# Designing a nanobody against a bacterial phosphoribosyltransferase domain protein

The target is a bacterial protein containing a phosphoribosyltransferase domain. Its binding site spans strands, helical tyrosines and loops rich in basic residues.

Target sequence: MIEIHPKEIKGSWDQGYVLDVHTISSTMIGYNEFGHPEFDTVRSPLGELVYRLKYRGERGAIPSIVEAITGFMKTSGINPDVVVPMPPSKLQRTFQPVIEVGTELAKALGITFNATSLKKSKSTPQMKDVGDFSARVATLEATFLSDRDLEGRSVLLLDDLFQSGATMNVAARTLKRQGLVKSVCALALTRTRN

Starting nanobody: QVQLQESGGGLVQAGGSLRLSCAASGHISNDYVMGWFRQAPGKEREFVGAIAWGDGSTSYADSVKDRFTISRDNAKNTVYLEMNNLKPEDTAVYYCAATLIDSAEGGPFGEIDYWGQGTQVTVSS

Numbering is sequential along each chain, without an antibody scheme. All structures and effects here are computed, not measured. Each trial is compared with the working design, the best so far, and every replacement is in the nanobody.

## Trial 1: Gly106Ser

How does Gly106Ser in CDR3 look for binding?

Prediction: Promising; binding improves. Glycine only grazes target Tyr51 and Tyr55, whereas serine rests against both, probably filling a small gap. Ser106 joins the working design.

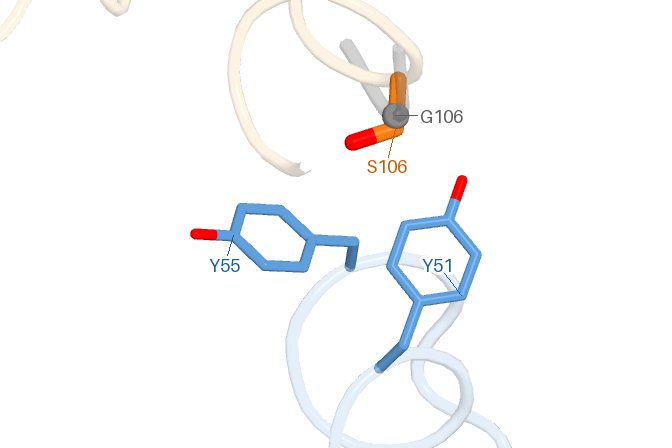
Gly106Ser beside target Tyr51 and Tyr55, with the old residue gray, the new one orange and the target blue. These views use one predicted model apiece and draw its polar contacts as dashes; the text follows the consensus of the predictions, so the two can differ.

## Trial 2: Asn30Gly and Asp102Asn

What verdict would you give Asn30Gly with Asp102Asn?

Prediction: Unfavourable; binding goes down sharply. In CDR3, Asp102 forms a salt bridge with target Arg43 and hydrogen bonds to His22. Asparagine hydrogen bonds to both but lacks the charge. In CDR1, Gly30 keeps a backbone hydrogen bond to target Arg193 but loses asparagine's packing there. The nanobody shifts, and either replacement could be responsible.

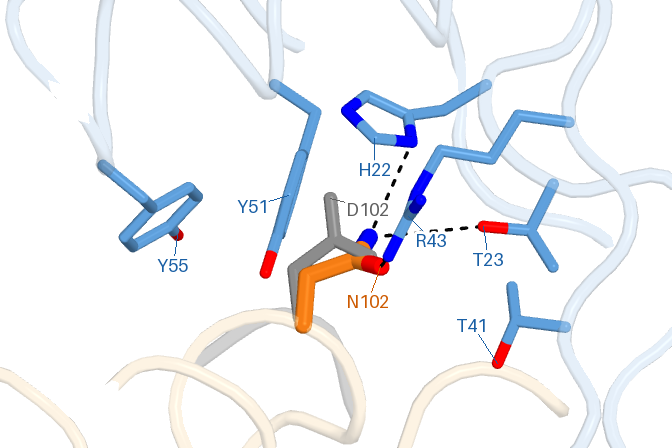
Asp102Asn with target His22, Arg43, Tyr51 and Tyr55.

## Trial 3: His27Ala and Asp55Leu

Is binding enhanced by His27Ala with Asp55Leu?

Prediction: No, greatly diminished, and the variant cannot be placed reliably. His27 in CDR1 only brushes target Asn194, while Asp55 in CDR2 hydrogen bonds to target Thr27. Leucine's side chain cannot make that bond, a plausible but unisolated cause.

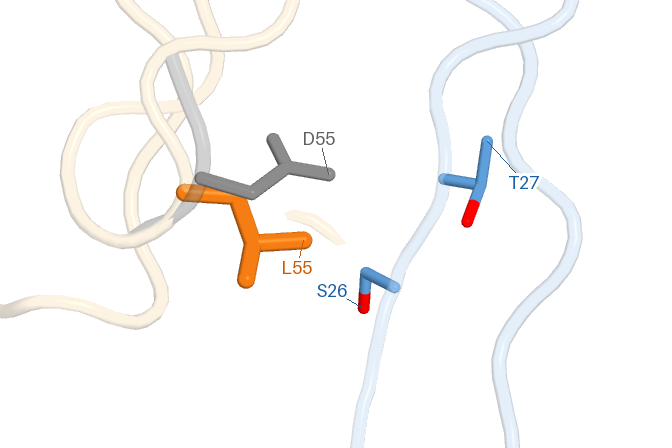
Asp55Leu near target Ser26 and Thr27.

## Trial 4: Ile51Leu and Asp102Trp

How do Ile51Leu and Asp102Trp look for binding?

Prediction: Poor; binding deteriorates severely, with no dependable binding geometry. Ile51 in CDR2 has little contact with target Met28. Tryptophan at 102 is bulky and cannot form the salt bridge to target Arg43, making it the likelier cause.

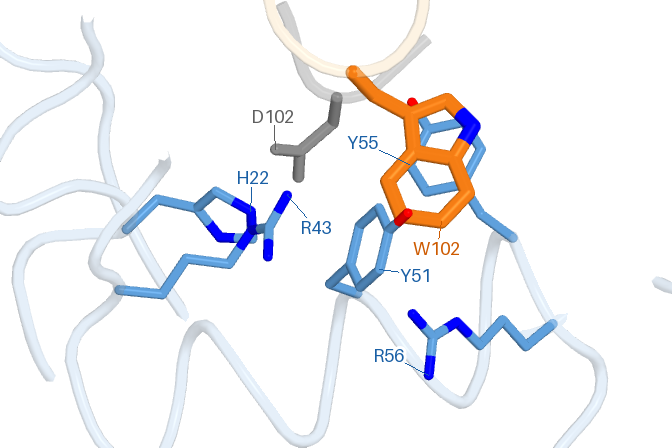
Asp102Trp, laid onto the earlier design's pose, with target His22, Arg43, Tyr51 and Tyr55.

## Trial 5: Thr58Ala and Asp102Ile

What verdict would you give Thr58Ala with Asp102Ile?

Prediction: Unfavourable; binding goes down steeply, and the nanobody's placement is uncertain. Thr58 in CDR2 merely skims target Met28. Isoleucine at 102 offers target His22 and Arg43 no polar partner, which suggests that hydrophobicity cannot substitute for the acid.

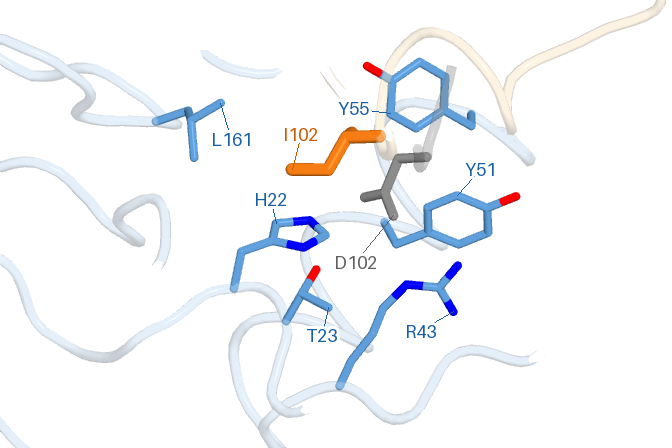
Asp102Ile with target His22, Arg43, Tyr51 and Tyr55.

## Trial 6: Thr58Phe and Glu111Tyr

Is binding enhanced by Thr58Phe with Glu111Tyr?

Prediction: No, essentially unaltered. Phe58 stays as peripheral to target Met28 as threonine. In CDR3, Tyr111 gives up glutamate's salt bridges to target Lys90 and Arg93, so these appear dispensable. Neither replacement is kept.

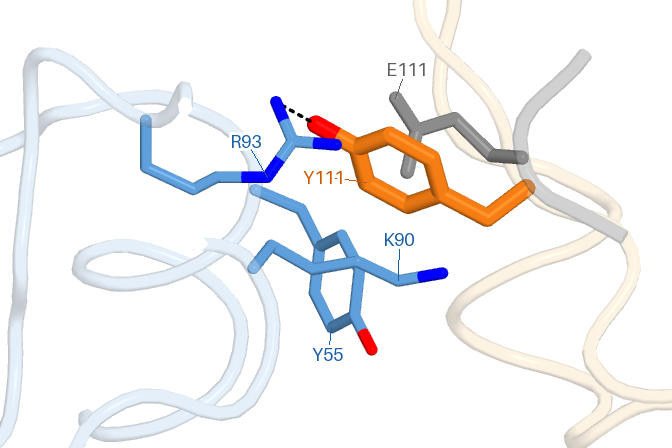
Glu111Tyr near target Lys90 and Arg93.

## Trial 7: Glu105Met and Asp113Trp

How do Glu105Met and Asp113Trp, both in CDR3, look for binding?

Prediction: Unremarkable, with binding about unchanged. Met105 still lies against target Phe39 but loses glutamate's hydrogen bond to Thr41 and salt bridge to Arg43. Trp113 trades a faint contact with target Lys90 for packing against Pro37. Gains and losses may cancel, and the working design stands.

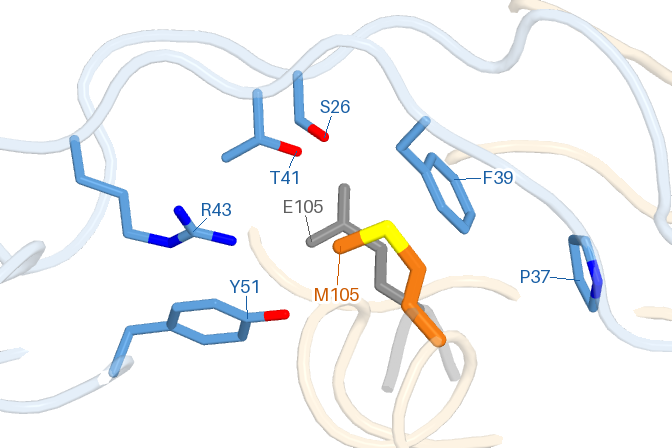
Glu105Met with target Phe39, Thr41 and Arg43.

## Trial 8: Asn30Asp and Asp102Glu

What verdict would you give Asn30Asp with Asp102Glu?

Prediction: Neutral; binding is roughly flat. Asp30 preserves the contacts with target Arg193. The longer Glu102 keeps its hydrogen bond to target His22, adds one to Tyr55, and moves its salt bridge from Arg43 to Lys54. Negative charge at 102 may matter more than its exact partner. Neither replacement is adopted.

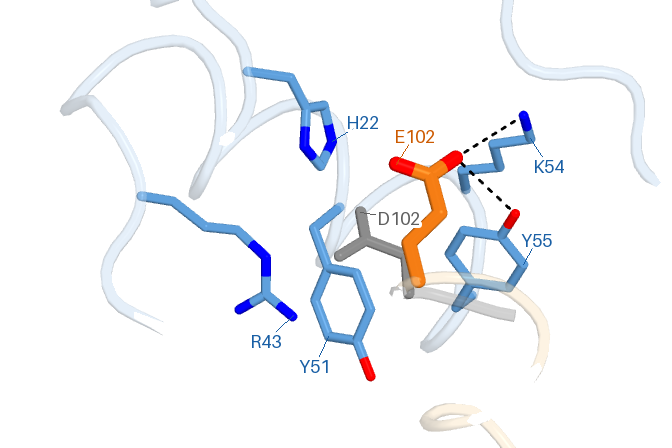
Asp102Glu with target His22, Arg43, Lys54 and Tyr55.

## Trial 9: Ser29Ile and Phe109Trp

Is binding enhanced by Ser29Ile with Phe109Trp?

Prediction: No, diminished. In CDR1, Ile29 settles against target Gln163 and Thr192, where serine only skirts Thr192 and Arg193. In CDR3, the larger ring at 109 moves from target His36 to Pro37, and nanobody Pro108 takes over at His36. Nanobody Glu111 loses its salt bridge to Arg93, but trial 6 tolerates that loss, so the contacts leave the decline unexplained.

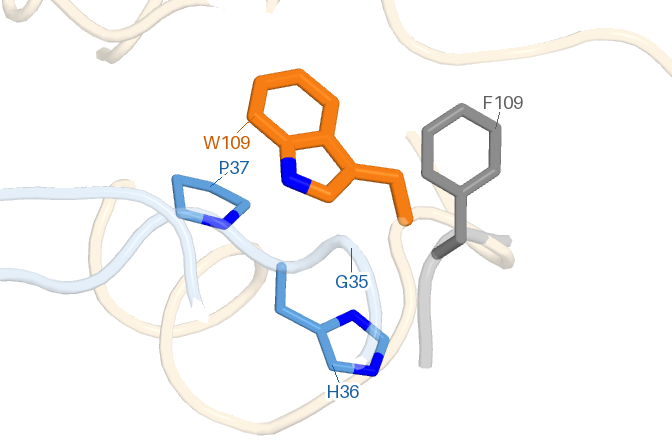
Phe109Trp beside target Gly35, His36 and Pro37.

## Trial 10: Ser103Val and Ala104Met

How do Ser103Val and Ala104Met in CDR3 look for binding?

Prediction: Promising; binding improves. Valine keeps serine's contact with target Tyr55 but presents a nonpolar surface to the ring. Methionine reaches target Pro37 and Phe39, which alanine hardly meets. Better hydrophobic packing is a likely reason, though neither replacement is tested alone. Both enter the working design.

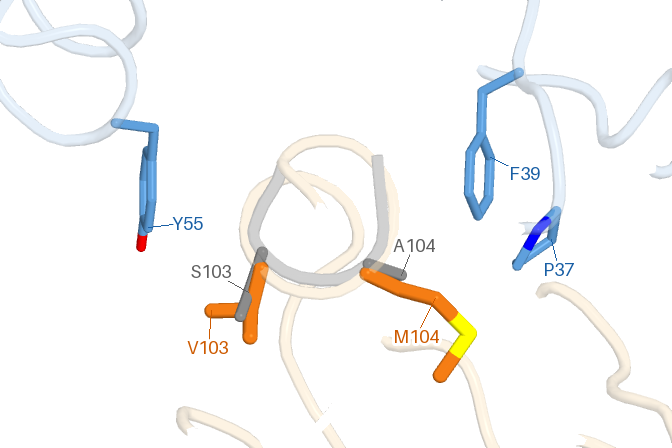
Ser103Val and Ala104Met with target Pro37, Phe39 and Tyr55.

## Trial 11: Ser57Trp

What verdict would you give Ser57Trp in CDR2?

Prediction: Unfavourable; binding goes down sharply. Both residues lie against target Thr27 and Met28, but only serine hydrogen bonds to the Met28 backbone. Nanobody Ala50 and Ala52 also lose contact with Met28, and Asp55 loses its bond to Thr27. The large ring probably pries CDR2 away from this strand.

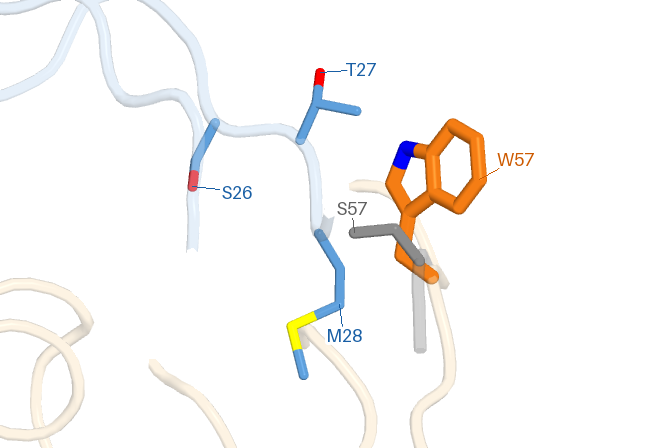
Ser57Trp beside target Ser26, Thr27 and Met28.

## Trial 12: Ile51Val and Glu111Asp

Is binding enhanced by Ile51Val with Glu111Asp?

Prediction: Yes, enhanced. Val51, like isoleucine, hardly meets target Met28. Asp111 retains the salt bridge to target Arg93 but drops a backbone hydrogen bond to Lys90. Elsewhere, nanobody Val33 gains contact with Met28, and the Gly107 backbone hydrogen bonds to target His36. The shorter side chains may let the loops settle, but credit cannot be divided. Both are carried forward.

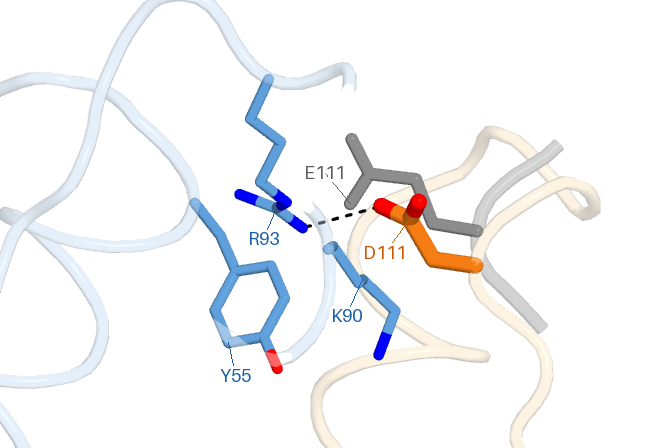
Glu111Asp near target Lys90 and Arg93.

## Trial 13: Asn30Asp and Val103Arg

How do Asn30Asp and Val103Arg look for binding?

Prediction: Poor; binding deteriorates. Asp30 gains a salt bridge to target Arg193, but nanobody Asp31 loses its own. Arg103 still contacts target Tyr55 while bringing a positive charge close to Lys54. Since Asp30 is tolerated in trial 8, repulsion is the likelier explanation, though the surrounding design differs.

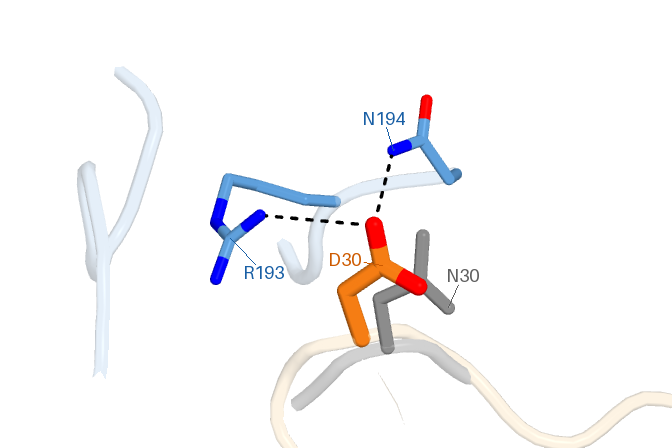
Asn30Asp with target Arg193 and Asn194.

## Trial 14: Ser59Arg

What verdict would you give Ser59Arg in CDR2?

Prediction: Unfavourable; binding goes down steeply. Serine touches target Met28 and hydrogen bonds to the Gly30 backbone. Arginine bonds to the Met28 backbone instead and stretches along Met28, Ile29 and Gly30. Nanobody Val33 and Ala52 lose Met28, and Ser57 loses Thr27, so the long side chain seems to displace its neighbours.

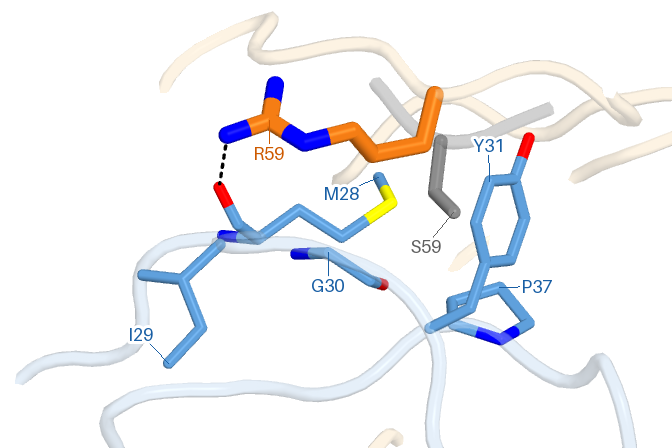
Ser59Arg along target Met28, Ile29 and Gly30.

## Trial 15: Ile101Val and Asp102Phe

Is binding enhanced by Ile101Val with Asp102Phe?

Prediction: No, greatly diminished. In CDR3, the shorter Val101 keeps target Phe39 but no longer reaches Ser26. Phe102 nestles among target His22, Tyr51, Tyr55 and Leu161, yet forfeits the His22 hydrogen bond and Arg43 salt bridge. Packing again seems a poor exchange for the charge, although Val101 may contribute.

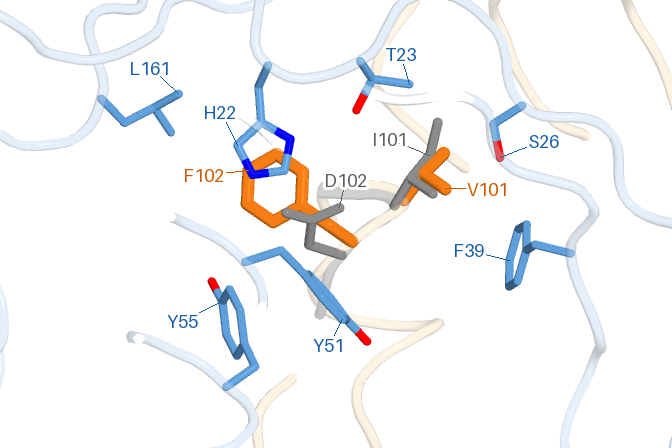
Ile101Val and Asp102Phe with target His22, Ser26, Phe39, Tyr51 and Tyr55.

## The final design

The best design comes from trial 12 and carries Ile51Val, Ser103Val, Ala104Met, Gly106Ser and Glu111Asp. It is predicted to bind far better than the start, with a confidently modelled interface.

Final nanobody: QVQLQESGGGLVQAGGSLRLSCAASGHISNDYVMGWFRQAPGKEREFVGAVAWGDGSTSYADSVKDRFTISRDNAKNTVYLEMNNLKPEDTAVYYCAATLIDVMESGPFGDIDYWGQGTQVTVSS

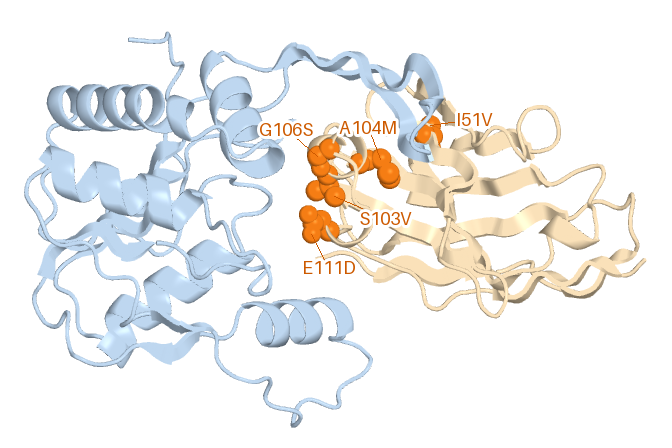
The final complex, with the target pale blue, the nanobody pale orange and side chains that differ from the start as orange spheres.

## What this target wants

The predictions favour an acid at nanobody position 102, near target His22, Arg43 and Lys54. Every variant lacking it fares far worse, although each also carries another replacement. Nearby, they favour serine at 106 against target Tyr55, and the pairing of Val103 on that ring with Met104 on Pro37 and Phe39.

In CDR2, the predictions favour small serines at 57 and 59 that hydrogen bond to the backbone of target Met28 and Gly30, and probably Asp55 for Thr27. CDR1 holds the target's Arg193 end through polar residues at 29 to 31. Positions 58, 105, 111 and 113 appear more tolerant, with Asp111 favoured alongside Val51.

The changes to avoid, on these predictions, are bulk at 57 or 59, an uncharged residue at 102, the Ile29 and Trp109 pairing, and probably positive charge at 103.